Nanobody design against a Macrococcus transposase

The target is a transposase from Macrococcus: MYLKPGILYDKNEDIICEILRIKNNMFQIIKFSKGRKIWACGMNEHETKRFKRMNKLFYKDELQRMNANG

The starting nanobody, numbered sequentially rather than by an antibody scheme: DVQLVESGGGLVQAGGSLRVSCAASGRTFSIFSMGWFRQAPGKEREFVAAISSSGGSTYYADSVKGRFTISRDSAKNTVYLQMNSLKPEDTAVYYCAASASSDLSGLRDEFFYLYWGQGTQVTVSS

Predicted starting complex, target first:
């Protein structure tokens, strides 16, 4: 899985968080609540990929591919 | 990956004390902030306490402030939750969790915790 800046969604297409690259190997995660940004944290690439996988979060294009295969 | 194992749960009378422990294995313990969460039957899991990776900052849910103390021992790769003046409402499964977050405001939110233990049951009888 290639990690890129962008909005992450759950399987229901709800916006969950945004990934930002702030350094070469540091990403900031900003959680949305009620459509507003309320929390942030910083993680390296490995931690961010694990975070994305553990929370079952997807880029929009990933969701589109998953739905197209179904 | 990090494996977390809680221990020290049990049955205790109201007003009593209990210490639960969380042993970490695998990747370096020192880079993680650590948190305790609890889940009572029929309720959502809630934040209890957190400690920064350095041990310099601690955070507590209002319901446990003054009664519970979180601490860590980097030599033993272990985090502790000392629970004093226990109440029946403290009855829950207590979970240890690890966060790589450098933003302390996120430590209350389980969303930012990457690794979780299996939980240890604490039962406070009246």
């Amino acid at each position: 899985m290639y990690l890129k800046p962008g909005i992450l969604y759950d399987k229901n297409e709800d916006i969950i968080c945004e990934i930002l690259r702030i350094k070469n190997n540091m990403f900031q995660i900003i959680k949305f609540s009620k459509g507003r940004k309320i929390w942030a944290c910083g993680m390296n690439e490995h931690e961010t990929k694990r975070f994305k996988r553990m929370n079952k979060l997807f880029y929009k294009d990933e969701l589109q591919r998953m739905n197209a295969n179904g | 990956d990090v494996q977390l194992v809680e221990s020290g749960g049990g049955l205790v009378q109201a007003g009593g004390s209990l210490r639960v422990s969380c042993a970490a294995s695998g990747r370096t313990f020192s880079i993680f902030s650590m948190g305790w969460f609890r889940q009572a039957p029929g309720k959502e899991r809630e934040f209890v306490a957190a400690i920064s990776s350095s041990g310099g900052s601690t955070y507590y849910a209002d319901s446990v402030k003054g009664r519970f103390t979180i601490s860590r021992d980097s030599a033993k790769n272990t985090v502790y939750l000392q629970m004093n003046s226990l109440k029946p409402e403290d009855t829950a499964v207590y979970y240890c969790a690890a966060s790589a977050s450098s933003d302390l405001s996120g430590l209350r939110d389980e969303f930012f915790y990457l690794y979780w233990g299996q939980g240890t049951q604490v039962t406070v009888s009246s």

All structures and binding effects here are computed predictions, and experiments might show otherwise.

The first mutant carries D103M and F112I, both in CDR3. With these swaps, it is predicted to far outperform the starting design as a binder. The start has no reliable placement on the target, whereas the new Met103 and Ile112 both rest against target Trp39 and Cys41, on a strand. Trading a carboxylate for methionine plausibly suits this nonpolar patch, and isoleucine may fit where a ring does not, though the two effects cannot be separated. This mutant becomes the parent.

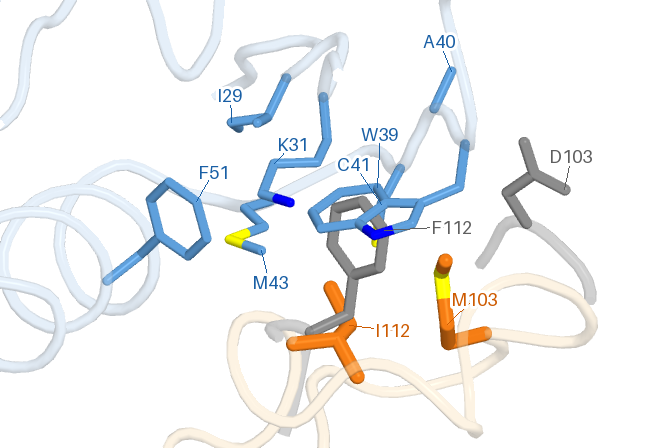
F112I and D103M near target Trp39 and Cys41, with old side chains gray, new ones orange and target residues blue. These views use one predicted model apiece and draw its polar contacts as dashes; some don't hold up in repeat predictions, and the text doesn't count them.

What A100K and F111I do, in the prediction, is reduce binding. In CDR3, Ala100 touches target Met43, while Lys100 forms a salt bridge with target Glu47. Binder Phe111 lies against target Ile16, Lys31 and Asn55; Ile111 gives up Ile16, picks up Trp39 and Phe51, and keeps the backbone hydrogen bond to Asn55. Binder Met103 also leaves target Cys41, and binder Leu114 trades packing on target Arg50 for Met43. These shifts may cost more than the salt bridge returns, and the parent stays.

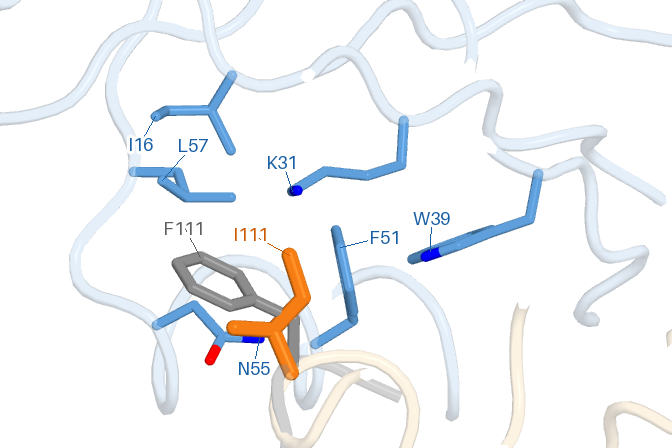
F111I among target Ile16, Lys31, Trp39, Phe51 and Asn55.

With F111P and L114N on the binder, predicted affinity falls far below the parent's. The parent's Leu114, in CDR3, sits against Glu47, Arg50 and Phe51 on a helical stretch of the target and makes a backbone hydrogen bond to Arg50. The mutant has no dependable pose. Proline removes an aromatic ring and constrains the loop, while asparagine puts a polar amide at a packing site, so either could be responsible.

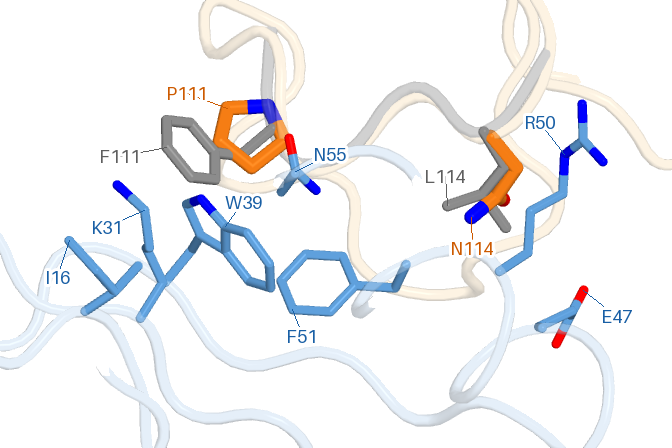
F111P and L114N laid onto the parent's pose, near target Lys31, Arg50, Phe51 and Asn55.

The binder with A100F and I112F is expected to bind far less avidly than the parent. It cannot be placed with confidence, leaving no clear counterpart to Ala100's contact with target Met43 or Ile112's with target Trp39 and Cys41. Both swaps add bulk and may crowd the strand. Position 112 returns to its starting residue, but the accompanying swap prevents a clean test of that reversal.

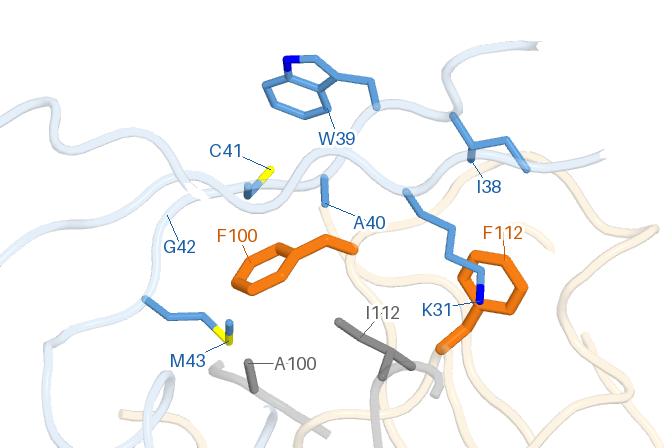
I112F and A100F beside target Trp39, Cys41 and Met43.

Against this target, the A100F, S105F, I112M mutant is modelled as a far worse binder than the parent. Besides altering the same two packing positions, it puts a ring in place of CDR3's Ser105, which only grazes target Trp39. No trustworthy pose emerges. Phe100 is common to this mutant and the previous one, which hints at limited room near target Met43 without proving it.

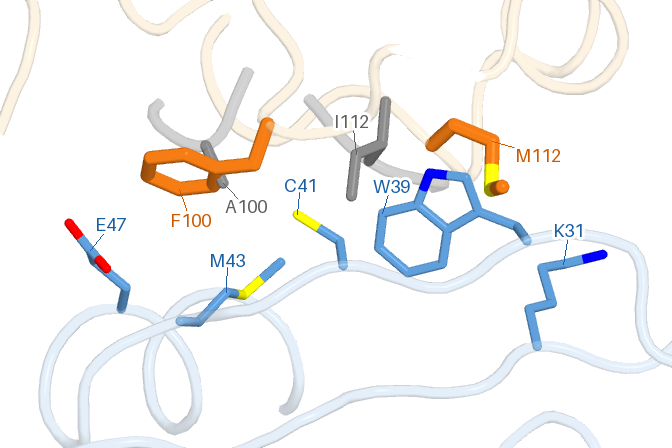
A100F and I112M near target Trp39, Cys41 and Met43.

If S101Y and S105G go in, the parent is predicted to remain much the better binder. In CDR3, Ser101 scarcely reaches target Glu47, whereas Tyr101 hydrogen-bonds to it and to the backbone of target Gly42, and packs against Gly42 and Met43. Gly105 loses the faint touch on target Trp39. Binder Met103 gains target Ala40, but binder Ala100 loses Met43. The added contacts do not explain the drop; tyrosine may displace its neighbours, or glycine may loosen the loop.

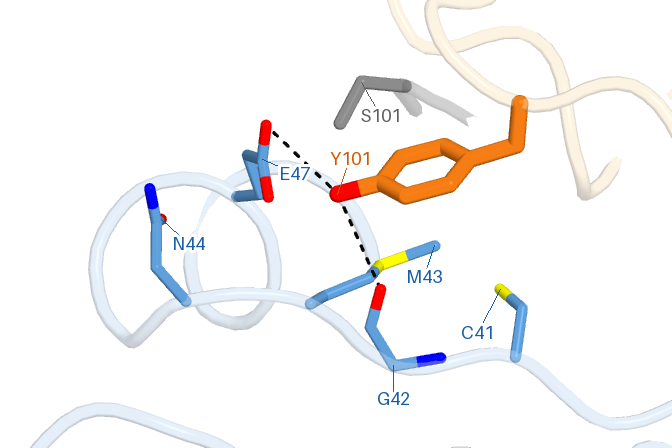
S101Y beside target Gly42, Met43 and Glu47.

The computed effect of I112V and L114K is, basically, to cut binding sharply. The mutant finds no convincing position on the target. Valine offers target Trp39 and Cys41 less surface than isoleucine does. Lysine could in principle pair with target Glu47, but it also brings positive charge toward Arg50 and the ring of Phe51, where leucine supplies nonpolar packing.

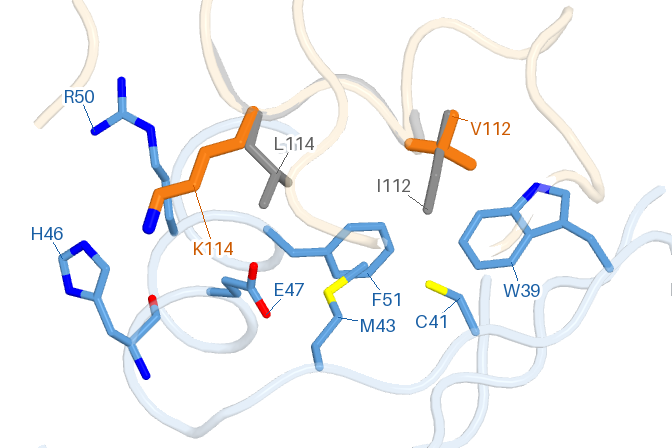
L114K and I112V laid onto the parent's pose, near target Trp39, Cys41, Glu47 and Arg50.

With M103E, F111L and L114D on the binder, modelled affinity drops steeply relative to the parent, and the pose becomes uncertain. Carboxylates replace the methionine against target Trp39 and Cys41 and the leucine against the target helix, while position 111 loses its ring. Burying a charge means stripping away its water, a cost that nearby target Arg50 may not repay. No single swap can be blamed.

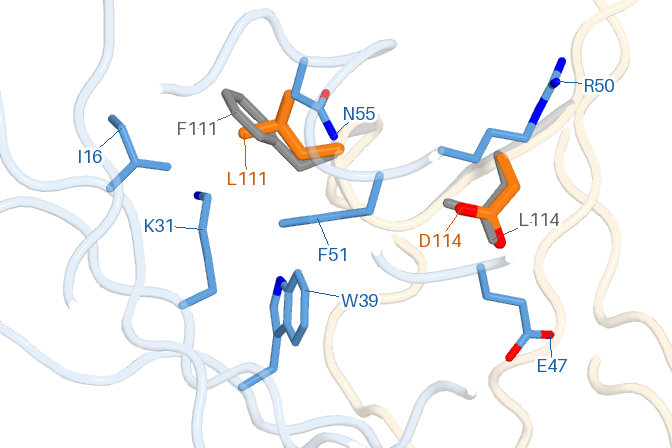
L114D and F111L laid onto the parent's pose, near target Ile16, Lys31, Arg50 and Phe51.

The binder with M103L and L114K should, by prediction, hold the target far less avidly than the parent. Its contacts cannot be assigned reliably. Leu103 keeps the nonpolar character that methionine presents to target Trp39 and Cys41, so suspicion falls more on Lys114, which again puts a charge where leucine meets the target helix. That remains an inference, since lysine is not tested alone.

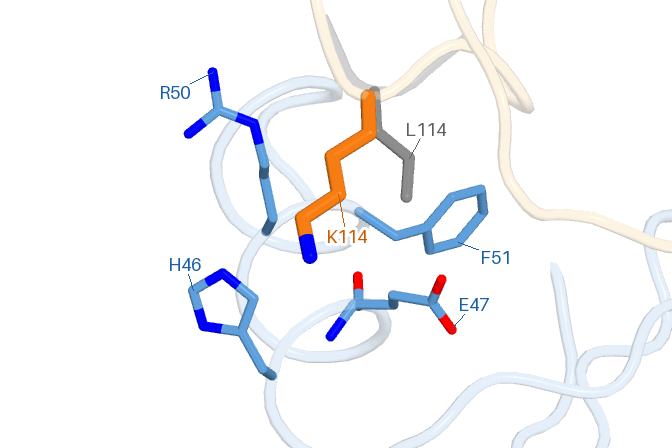
L114K laid onto the parent's pose, beside target Glu47, Arg50 and Phe51.

For this target, the S101Y, F111L mutant is a far poorer predicted binder than the parent. Tyrosine again replaces a serine that hardly meets target Glu47, this time without a settled pose. Leucine is hydrophobic but lacks the flat face and reach that Phe111 offers target Ile16, Lys31 and Asn55. Extra bulk at one site and lost surface at the other could both contribute.

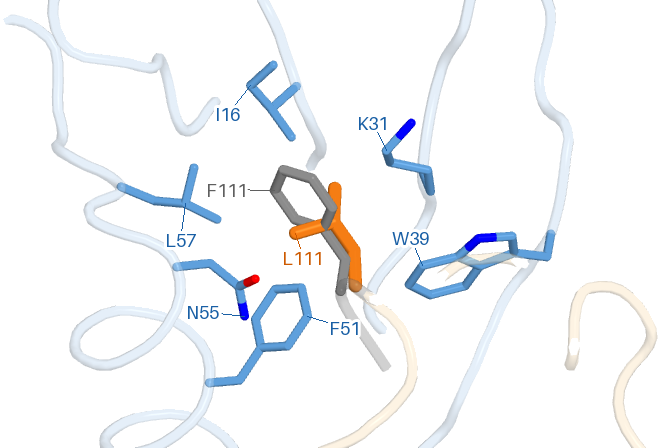
F111L among target Ile16, Lys31 and Asn55.

If F111N and Y115F are made, the parent is expected to stay the better binder by a wide margin. No clear binding arrangement is found. Asparagine replaces the ring beside target Ile16 with a small polar group. At the end of CDR3, Tyr115 leans on target Arg50, and phenylalanine keeps its ring but drops the hydroxyl. The more drastic change at 111 seems the likelier cause.

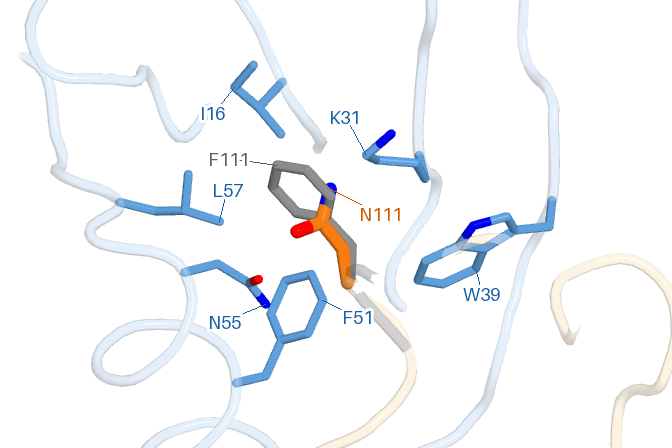
F111N laid onto the parent's pose, near target Ile16, Lys31 and Asn55.

What G106Q and D109S do in CDR3 is greatly weaken predicted binding, leaving the pose in doubt. The parent's Asp109 forms a salt bridge with target Lys31 and both hydrogen-bonds to and rests against target Trp39. Serine cannot supply that charge. Binder Gly106 only brushes Trp39, but glutamine there could crowd it or disfavor a backbone shape that glycine allows.

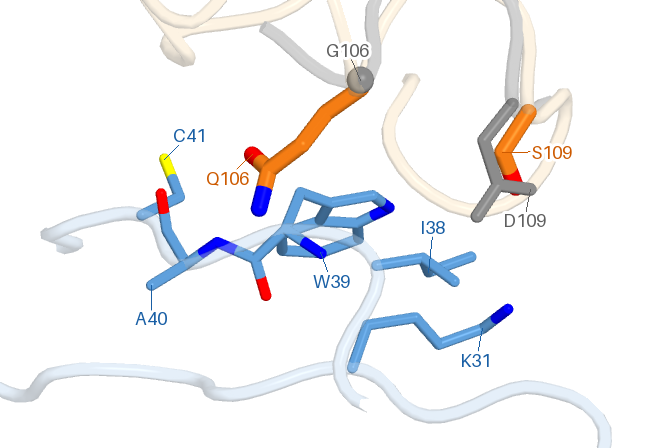
D109S and G106Q laid onto the parent's pose, near target Lys31 and Trp39.

With I31T and L114I on the binder, predicted affinity rises above the parent's. Binder position 31, in CDR1, makes no lasting target contact before or after. Ile114 keeps leucine's packing against target Glu47, Arg50 and Phe51, along with the backbone hydrogen bond. Nearby, binder Ala100 moves from target Met43 to Glu47, and binder Ser101 settles against target Cys41. Isoleucine's branching may subtly reseat the loop, though an indirect effect of Thr31 is also possible. Both swaps carry forward in the new parent.

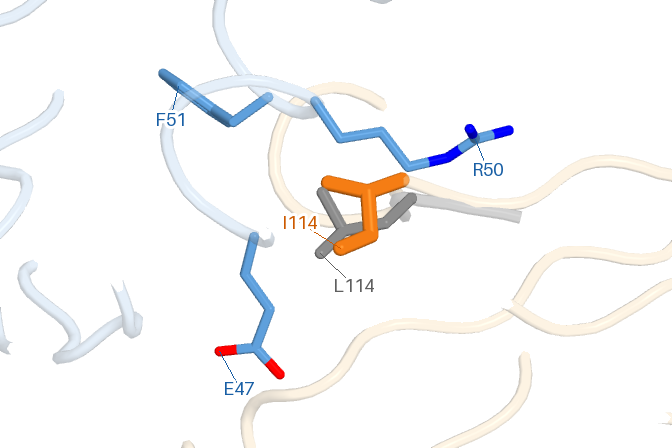
L114I against target Glu47, Arg50 and Phe51.

The binder with D109E and F111I is predicted to bind much less avidly than this new parent. Glu109 keeps the hydrogen bond and packing with target Trp39 but loses the salt bridge to target Lys31, suggesting that length matters as well as charge. Ile111 again exchanges target Ile16 for Trp39 and Phe51. Both mutants containing it fare worse, consistent with a preference for phenylalanine's reach toward Ile16.

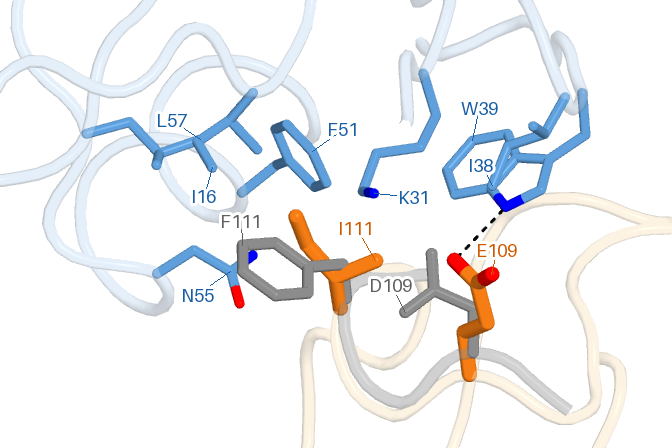
F111I and D109E near target Ile16, Lys31, Trp39 and Asn55.

As a binder of the target, the S101Y, S105M mutant is computed to be far worse than the parent. Ser101's contact with target Cys41 gives way to Tyr101's with target Gly42. Binder Ser105 skims target Ile38 and Trp39, and the longer methionine skims only Trp39. Tyr101 has now fared badly with three different partner swaps, which suggests that this position suits a small residue.

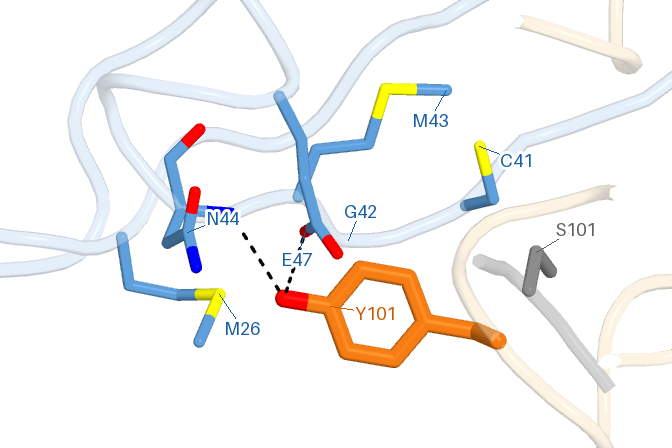
S101Y near target Cys41, Gly42 and Met43.

If G106E, D109V and I114R go ahead, the parent keeps a large predicted advantage. The mutant lacks a credible pose. Valine can reproduce neither Asp109's salt bridge to target Lys31 nor a side-chain hydrogen bond to target Trp39. Glu106 adds bulk and charge near that tryptophan, and Arg114 would face the like charge of target Arg50. Any of these could account for the loss.

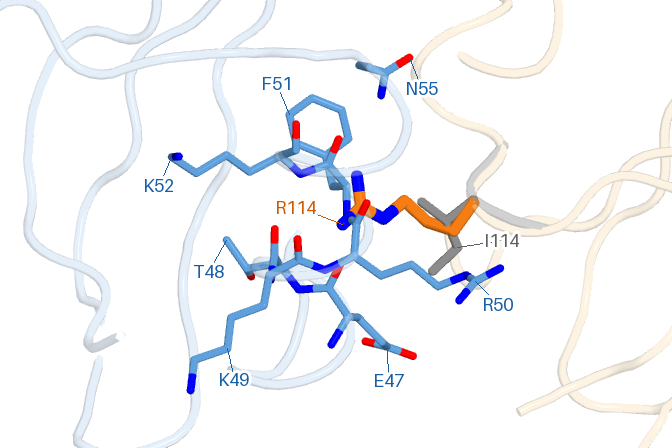
I114R laid onto the parent's pose, beside target Glu47, Arg50 and Phe51.

What M103V, E110M and Y115W do together is boost predicted binding. Val103 touches target Cys41, as methionine does in the parent, and Trp115 takes over tyrosine's place against target Arg50. Position 110, also in CDR3, has no persistent target contact either way, and binder Asp1 loses a hydrogen bond to target His46. The contacts alone do not explain the gain. A broader ring may stack better on arginine, valine may stiffen the loop, or removing a charge may help indirectly. All three swaps are kept.

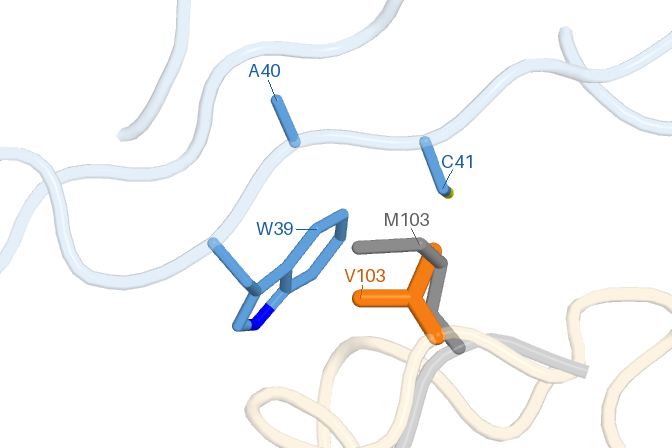
M103V beside target Trp39, Ala40 and Cys41.

The best design overall carries I31T, D103V, E110M, F112I, L114I and Y115W, and is predicted to bind far better than the start: DVQLVESGGGLVQAGGSLRVSCAASGRTFSTFSMGWFRQAPGKEREFVAAISSSGGSTYYADSVKGRFTISRDSAKNTVYLQMNSLKPEDTAVYYCAASASSVLSGLRDMFIYIWWGQGTQVTVSS

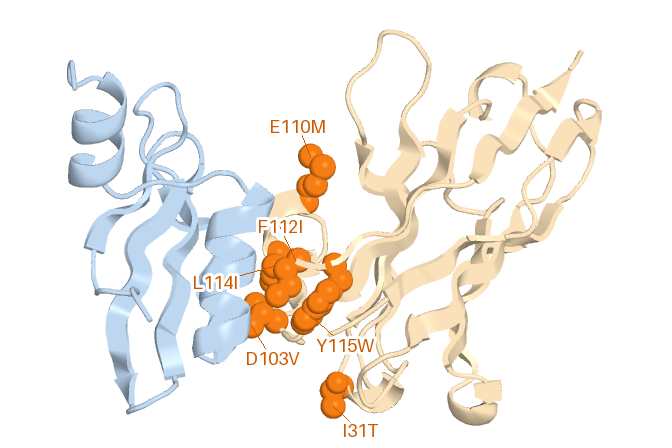
The final complex, with the target pale blue, the binder pale orange and side chains that differ from the start as orange spheres.

The predictions favor a binder whose CDR3 lays nonpolar side chains across the target's strand and helical surfaces. On the strand, they favor Val103 against target Cys41 and Ile112 against target Trp39 and Cys41. Binder Phe111 spans target Ile16, Lys31 and Asn55, Ile114 covers target Glu47, Arg50 and Phe51, and Trp115 presents a ring to Arg50. Backbone hydrogen bonds from binder positions 111 and 114 accompany this packing.

The favored charges have specific partners. Binder Asp109 pairs with target Lys31 while also engaging Trp39. Framework Asp1 and CDR1 Arg27 form salt bridges with target Arg50 and Glu47, respectively, though neither is tested by a swap.

The predictions also favor keeping binder positions 100, 101, 105 and 106 small. They disfavor mutants with charged or polar residues at 114, acids at 103, or replacements for Asp109, Phe111 or Ile112, even chemically similar ones. Because every mutant combines swaps, these preferences are inferences, firmest where the same pattern recurs with different partners.